# An antibody Fv against a Knr4/Smi1-like domain-containing protein

The target is a Knr4/Smi1-like domain-containing protein from Faecalibacterium prausnitzii.

Target sequence (residues cited without a prefix): MQIRRATMNNTWNYKEDLQDPEAFEKIEKQYDIKIPEKLKDFVAEHNGASPSECVFDSEGGEHLFGAVLSFDSGETCKTTIYQAMDTVQNKSVIPFAEDPFGNYICLSMENGKILFWSHETDEMTVAGDELESFLKGLHPIK

Starting Fv (residues prefixed VH or VL, numbered sequentially along each chain): VH: QVQLQQSRAELARPGASVKMSCKASGYTVTASSLQWVKQRPGQALEWIGYIEVRKGKVKNNQKFKDKATLTADKSSSTAYMQLSSLTSDDSAVYYCARWTIKNTYWGQGTTLTVSS VL: DIVLTQSPAILSVTPGDSVSLSCRASQSFGGFEHWYQQRSHESPRLLITYVDYKASGIPSRFSGNGSGTDFTLNINSVETEDFGMYFCQQIGSRAYTFGGGTKLEIK

Structure prediction before any mutation:
Amino acid sequence: MQIRRATMNNTWNYKEDLQDPEAFEKIEKQYDIKIPEKLKDFVAEHNGASPSECVFDSEGGEHLFGAVLSFDSGETCKTTIYQAMDTVQNKSVIPFAEDPFGNYICLSMENGKILFWSHETDEMTVAGDELESFLKGLHPIK
Amino acid sequence: QVQLQQSRAELARPGASVKMSCKASGYTVTASSLQWVKQRPGQALEWIGYIEVRKGKVKNNQKFKDKATLTADKSSSTAYMQLSSLTSDDSAVYYCARWTIKNTYWGQGTTLTVSS
Amino acid sequence: DIVLTQSPAILSVTPGDSVSLSCRASQSFGGFEHWYQQRSHESPRLLITYVDYKASGIPSRFSGNGSGTDFTLNINSVETEDFGMYFCQQIGSRAYTFGGGTKLEIK
């Protein structure tokens, strides 16, 4: 899978393996969305995980990839996609990760771009052209 | 420049509640939340939680889930923390802070003294 | 939760000495490790963010390093304004935690 190549040079910590075999289907039903297969592949291997090389850029500046959201349906101490979907309230995007400051990293359903959502401004800025290149582009603080 | 002004010192009795405030001023230029931190005299800093002011999202340290209630009023850029069922262990300085990627901005602290 | 253990608890030095302060995590986490200075009667001040990046305005004598569970703050040639408390922090997990602190004091 192309996602494995995009993530293999990073260290991913604190993952919580998905326990519910219907985790993605429940999200898709609840929010009436279709999660792209690339995103499912990424989450299946990195649910709740944090990368050691965590910096990315958007038009608004430098940002941090804090952790992948939990996509599981069960109890967790991680921030869940359910919480993020209810916060952003925009069916044209799928939040899949958070930064340490209450913001989300989202995948656009319209064009496959990666967007940074700011909770302070309720605005989105482009952070990547697609998921694989975004993940490969994560880097340490310089 | 971001500035955080905290409410004045509080004196309270065991079992009471107090509500302290943190007013932000200046420009909001980065994605951040207002953090709350406890420090008892001569002791370490302890993270209580944060609140994102615009949508009211709260994340608490589980240790403080039943002790501290975080709220905000976005029209005044003010965050609040209510501490309940006070004991002498709650006597501390409480800071609000705004953390960004390269900087932190801290309020001056609010001292709470709980005595019988 | 990740526990951060700082050592030593107290470090007594003469100005001009070079020192290293240790922060050890109970388990591995991402690079979201930070160092703060707190002088007497002051709010904390960010020194180092993300293991080794100096915050704005921090003198070159301060540096950080580490990975995995072991992190270090270095002060090359301690100056009199450096005495006070130093805390490490992690923010890359669910609960953000601070270490117990190291007091840097004059010998």

All structures and binding effects here are computed estimates, and none has been tested by experiment.

## The target's Ser50, Glu120 and neighboring surfaces

Mutant 1. VL Gly30 grazes Asn13 and Tyr14. With asparagine in its place, would the complex be more or less stable?

Result: More stable, by prediction, so this mutant becomes the incumbent. VL Asn30 lightly touches Ser50, Pro51, Ser52, Cys54 and Gly66, while VH Lys102 loses its salt bridge to Glu62. A small polar side chain may fill space that glycine leaves empty.

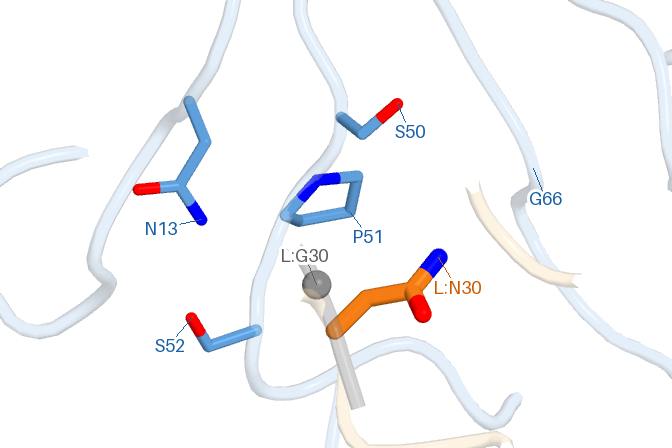
Asparagine in place of VL Gly30 near Asn13, Ser50, Pro51 and Ser52, with the old side chain gray, the new orange and target residues blue. In every panel, a dashed line is a polar contact in that particular model; only those that persist from model to model count as bonds in the text.

Mutant 2. VH Ala31 and VH Ser32 brush Glu120, and VL Tyr96 hydrogen-bonds to the Pro100 backbone. Do arginine, methionine and tryptophan in their respective places reduce binding?

Result: Yes, predicted binding falls. VH Arg31 rests against Thr121, but VL Trp96 only skims Pro100, and VH Ser33 loses its hydrogen bond to the Phe101 backbone. The lost bonds may outweigh the added packing.

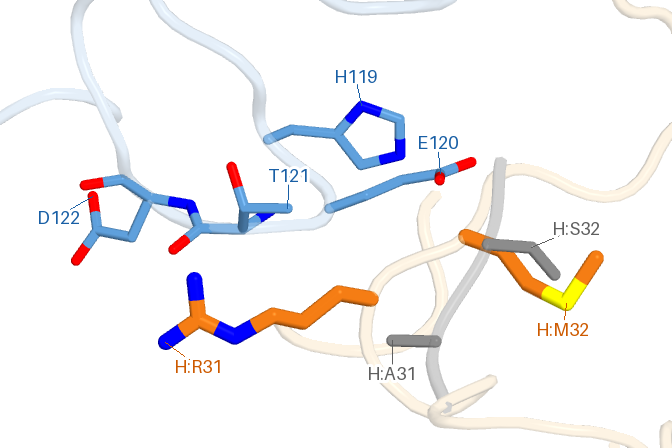
Arginine and methionine in place of VH Ala31 and VH Ser32, near His119, Glu120 and Thr121.

Mutant 3. VH Ile101 lies against His63 and Leu64. Would glutamate in its place be a step backward?

Result: Yes, modeled binding worsens, and no reliable pose emerges. A charge probably sits poorly on this nonpolar contact, especially with acidic Glu62 and Asp99 nearby.

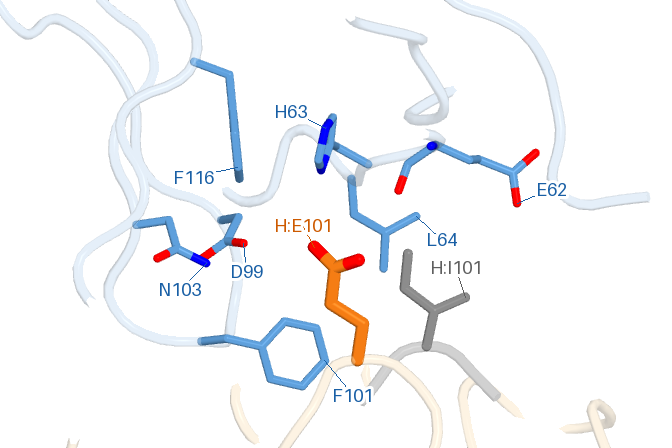
Glutamate in place of VH Ile101, near Glu62, His63, Leu64 and Asp99.

Mutant 4. VH Lys55 leans on Thr87 and Trp117 and forms a salt bridge with Asp122. Does aspartate in its place raise binding?

Result: It doesn't; predicted binding drops sharply, and the pose is uncertain. Aspartate likely repels Asp122 and is too short to reproduce lysine's packing.

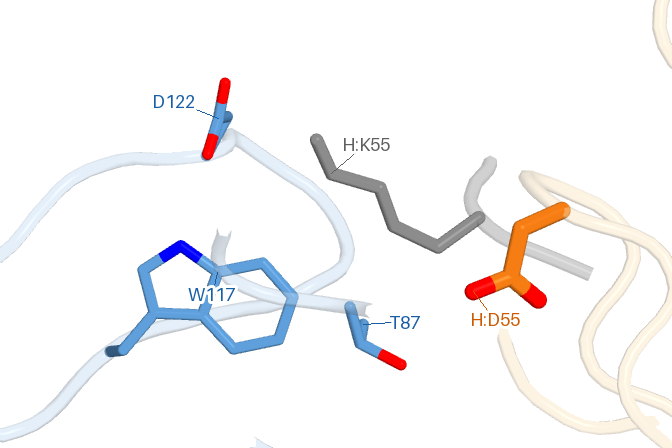
Aspartate in place of VH Lys55, near Thr87, Trp117 and Asp122.

## Around the target's Pro100 and Phe101

Mutant 5. VH Ser33 and VL Tyr96 hydrogen-bond to the backbones of Phe101 and Pro100, while VL Asp52 has no steady partner. With glycine, phenylalanine and leucine in their respective places, would the complex be more or less stable?

Result: Less stable in the model. Both hydrogen bonds vanish, VL Leu52 finds no lasting contact and the binder shifts. Losing two neighboring bonds together may loosen its hold.

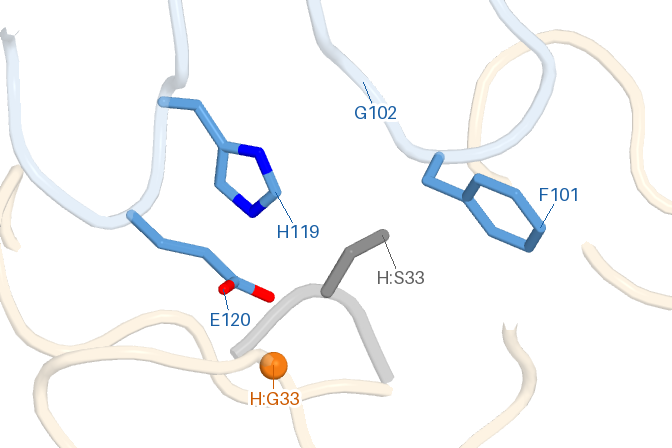
Glycine in place of VH Ser33, near Phe101, Gly102 and His119.

Mutant 6. VH Lys59 pairs with Glu98, VL Ser28 makes a backbone hydrogen bond with Tyr14, and VL Tyr96 bonds to Pro100. Do asparagine, valine and isoleucine in their respective places reduce binding?

Result: Yes, the predicted loss is large. No dependable pose remains to show why, though removing a salt bridge and a hydrogen-bonding hydroxyl together may contribute.

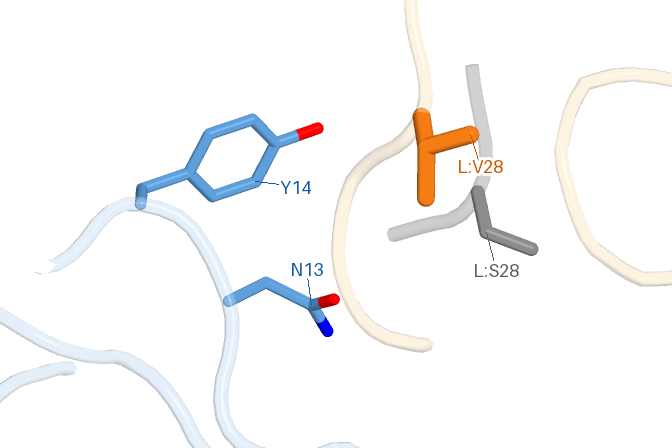
Valine in place of VL Ser28, near Asn13 and Tyr14.

Mutant 7. VH Ser32 brushes His119 and Glu120, and VH Ile101 covers His63 and Leu64. Would aspartate and glutamate in their respective places be a step backward?

Result: Yes, computed binding worsens greatly, with no convincing pose. The glutamate is already unfavorable alone, and an acid beside Glu120 plausibly adds repulsion.

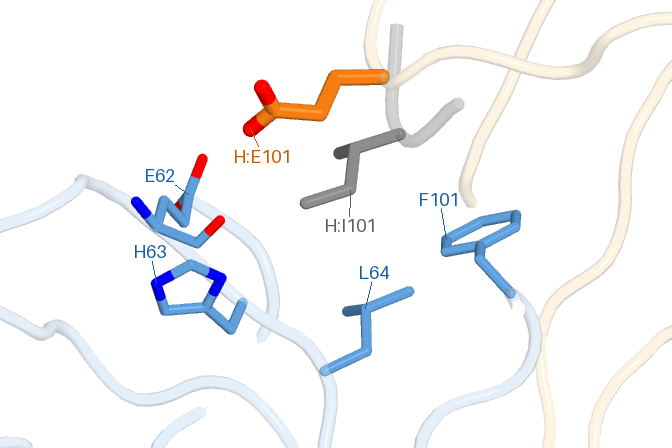
Glutamate in place of VH Ile101, laid onto the earlier design's pose near Glu62, His63 and Leu64.

Mutant 8. VH Ser32 grazes His119 and Glu120, VL Gln27 rests on Tyr14, and VL Tyr96 bonds to Pro100. Do glutamine, tyrosine and phenylalanine in their respective places raise binding?

Result: They don't; they lower predicted binding. VL Tyr27 makes no steady contact, VL Phe96 only brushes Pro100, and VH Ser33 loses its bond to Phe101. These losses may add up, but no single substitution can be blamed.

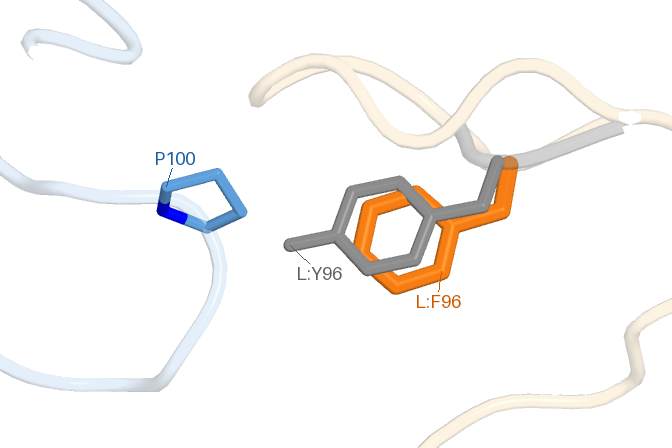
Phenylalanine in place of VL Tyr96, beside Pro100.

## The target's His119, Thr87 and Tyr14

Mutant 9. VH Glu52 lies against His119, while VL Gly31 and VL Ser93 have no steady partners. With leucine, phenylalanine and arginine in their respective places, would the complex be more or less stable?

Result: More stable, as modeled, and all three substitutions enter the incumbent. VH Leu52 contacts Gly102 and His119, VL Phe31 meets Ser52, and VL Arg93 reaches Tyr14, although close to positively charged Lys78. VH Lys102 regains its salt bridge to Glu62. Broader packing and one less acid facing an acidic surface may both help.

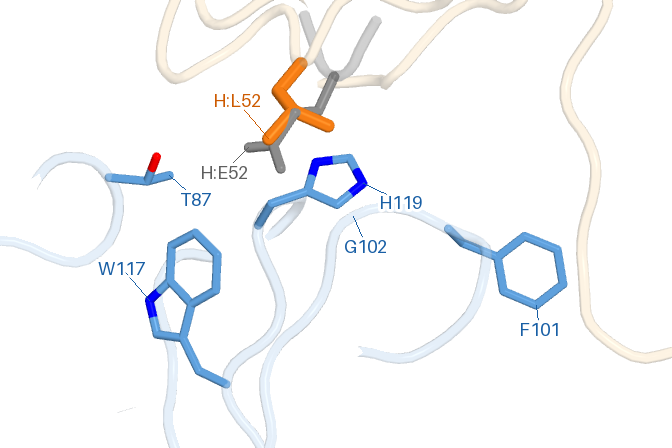
Leucine in place of VH Glu52, near Phe101, Gly102 and His119.

Mutant 10. VH Ser33 now skims Phe101 and His119, VH Lys57 rests on Thr87, and VL Gly92 grazes Ser50. Do asparagine, arginine and tyrosine in their respective places reduce binding?

Result: Yes, predicted binding declines. Yet VH Asn33 bonds to the Phe101 backbone, VH Arg57 bonds to Gln83 and Thr87, and VL Tyr92 settles against Tyr14 and Ser50. These contacts do not explain the decline.

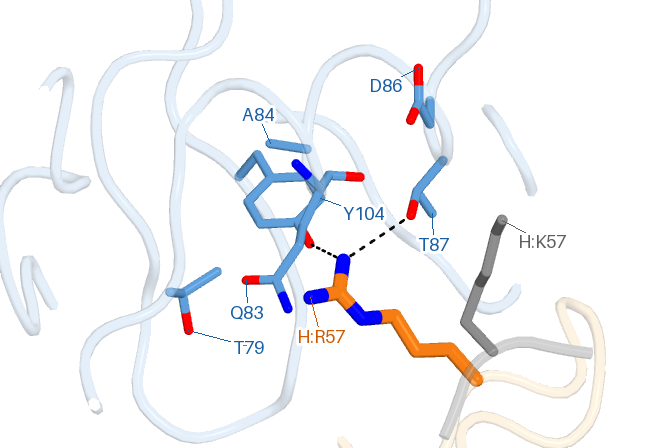
Arginine in place of VH Lys57, near Gln83, Asp86 and Thr87.

Mutant 11. VH Ala31 has no steady partner, VL Tyr50 covers Leu64 and Ile141, and VL Arg93 touches Tyr14. Would phenylalanine, proline and serine in their respective places be a step backward?

Result: Yes, binding is expected to worsen. VL Pro50 keeps both partners, but VH Phe31 and VL Ser93 engage nothing steadily, and the VH Lys102 salt bridge disappears. The lost contacts may be responsible, or proline may distort its loop.

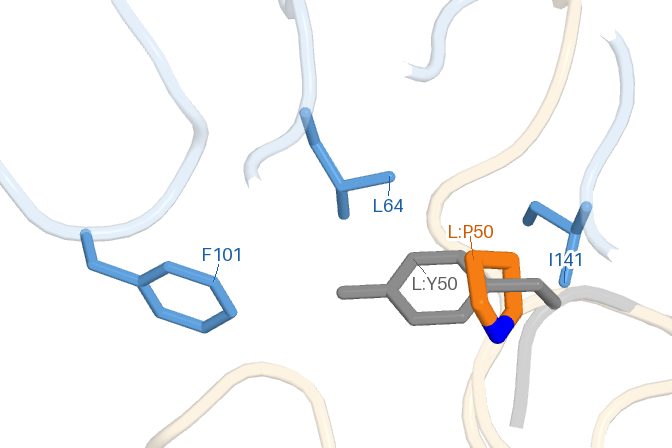
Proline in place of VL Tyr50, near Leu64, Phe101 and Ile141.

Mutant 12. VL Gly92 grazes Ser50, and VL Tyr96 bonds to the Pro100 backbone. Does phenylalanine in place of each raise binding?

Result: It does, by prediction, and the incumbent takes both. VL Phe92 lies against Tyr14 and Ser50, VL Phe96 skims Pro100, and VL Arg93 trades Tyr14 for a hydrogen bond to the Gly48 backbone. The new contacts may compensate for the missing hydroxyl. Credit is uncertain, since rings at VL 92 and phenylalanine at VL 96 also occur in losing mutants.

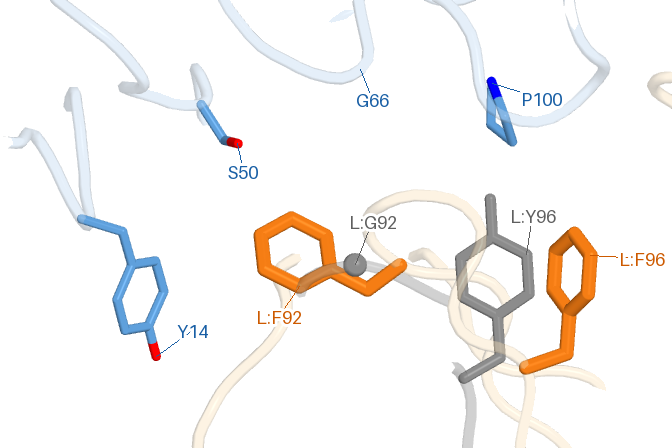
Phenylalanine in place of VL Gly92 and VL Tyr96, near Tyr14, Ser50 and Pro100.

## The target's Glu62–Leu64 strand and Gly48–Pro51 stretch

Mutant 13. VH Ala31 lacks a steady partner, VH Ser32 brushes His119 and Glu120, and VH Ile101 spans Glu62, His63 and Leu64. With glycine, aspartate and glutamate in their respective places, would the complex be more or less stable?

Result: Much less stable in the model, with no trustworthy pose. Both acids probably face negative charge on the target, and glycine offers no evident rescue.

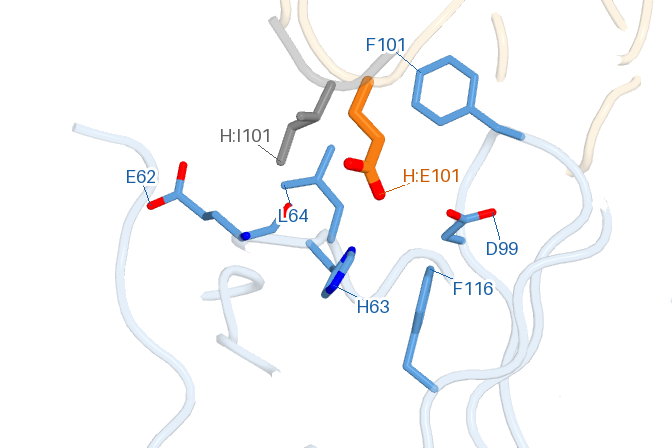
Glutamate in place of VH Ile101, near Glu62, His63, Leu64 and Asp99.

Mutant 14. VH Lys57 rests on Thr87, VL Asn30 now bonds to the Pro51 backbone, and VL Arg93 bonds to Gly48 and Ser50. Do glycine, tryptophan and leucine in their respective places reduce binding?

Result: Yes, predicted binding falls steeply. VH Gly57 and VL Trp30 make no steady contact, VL Leu93 merely leans on Tyr14, and VL Arg94 loses a salt bridge to Asp99. Nonpolar bulk seems a poor replacement for these hydrogen bonds.

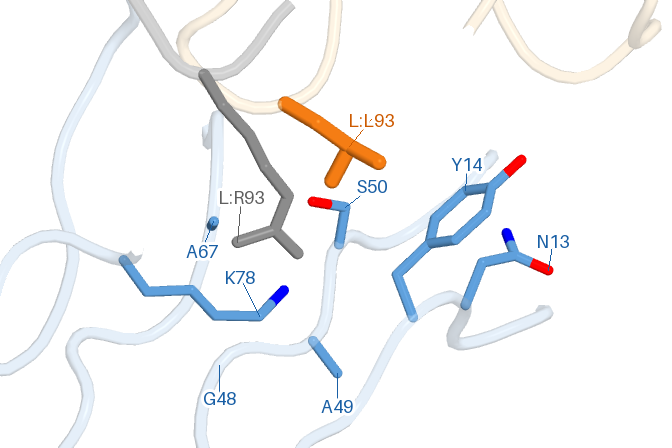
Leucine in place of VL Arg93, near Tyr14, Gly48, Ser50 and Lys78.

Mutant 15. VH Leu52 contacts Gly102 and His119, VH Ile101 spans Glu62 to Leu64, and VL Phe29 grazes Tyr14. Would phenylalanine, methionine and tyrosine in their respective places be a step backward?

Result: Yes, a large one by prediction. VH Phe52 meets His119 and Glu120, VH Met101 extends to Val55, and VL Tyr29 moves to Cys77. The binder shifts, and VH Lys55 and VH Lys57 lose contacts around Thr87, suggesting that the longer side chains disturb the fit.

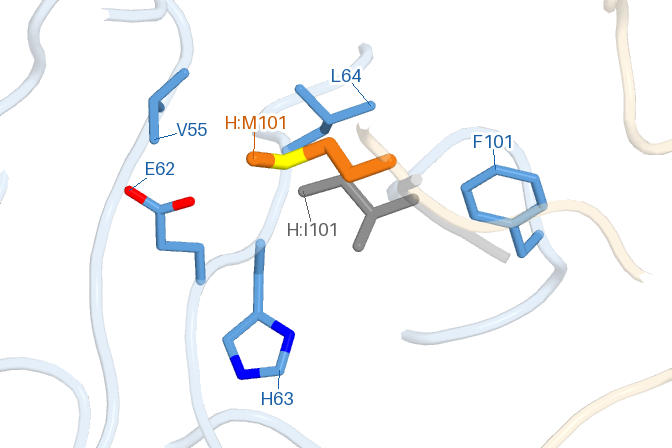
Methionine in place of VH Ile101, near Val55, Glu62, His63 and Leu64.

Mutant 16. In the present incumbent, VH Ile101 still covers Glu62, His63 and Leu64. Does glutamate in its place, alone, raise binding?

Result: It doesn't; modeled binding is far lower. VH Glu101 bonds to His63 and touches Phe101 but sits near Asp99, and VL Arg94 loses bonds to Glu98 and Asp99. Repulsion and lost nonpolar packing likely outweigh the new bond.

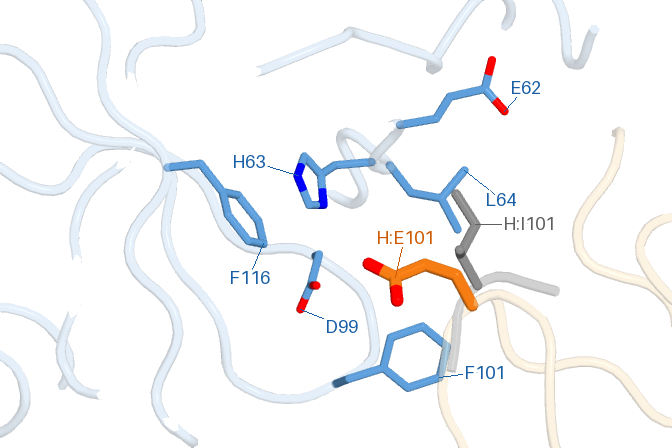
Glutamate in place of VH Ile101, near His63, Asp99 and Phe101.

## What the target wants

Mutant 12 is the best overall, carrying VH Leu52 and VL Asn30, Phe31, Phe92, Arg93 and Phe96. Its predicted binding is far better than the starting design's, with moderate confidence in the interface.

Final Fv: VH: QVQLQQSRAELARPGASVKMSCKASGYTVTASSLQWVKQRPGQALEWIGYILVRKGKVKNNQKFKDKATLTADKSSSTAYMQLSSLTSDDSAVYYCARWTIKNTYWGQGTTLTVSS VL: DIVLTQSPAILSVTPGDSVSLSCRASQSFNFFEHWYQQRSHESPRLLITYVDYKASGIPSRFSGNGSGTDFTLNINSVETEDFGMYFCQQIFRRAFTFGGGTKLEIK

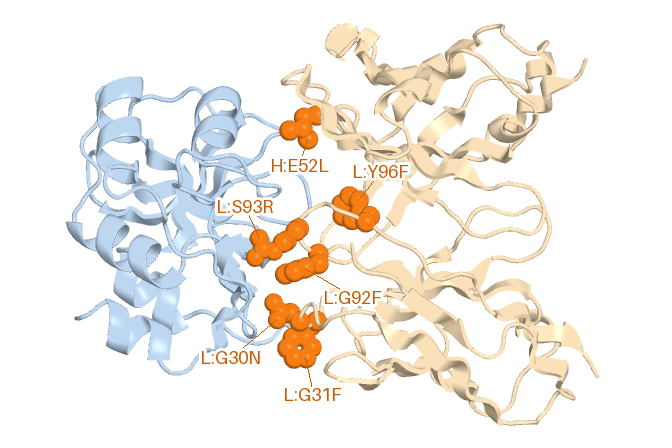
The final complex, with the target pale blue, the binder pale orange and side chains that differ from the start as orange spheres.

The predictions favor positive charge facing the target's acids: VH Lys55 at Asp122, VH Arg98 at Glu120, VH Lys102 at Glu62, and VL Arg94 at Glu98 and Asp99. They favor nonpolar packing from VH Ile101 and VL Tyr50 around Leu64, VH Leu52 at His119, and VL Phe92 at Tyr14. Along Gly48 to Pro51, they favor hydrogen-bond donors such as VL Asn30 and VL Arg93. Support is most direct for VL Asn30, VH Lys55 and VH Ile101, the positions varied alone.

The predictions argue against acids at VH 55 and VH 101, and possibly at VH 32. They also discourage added bulk that shifts the binder or displaces hydrogen bonds, even when it brings new contacts.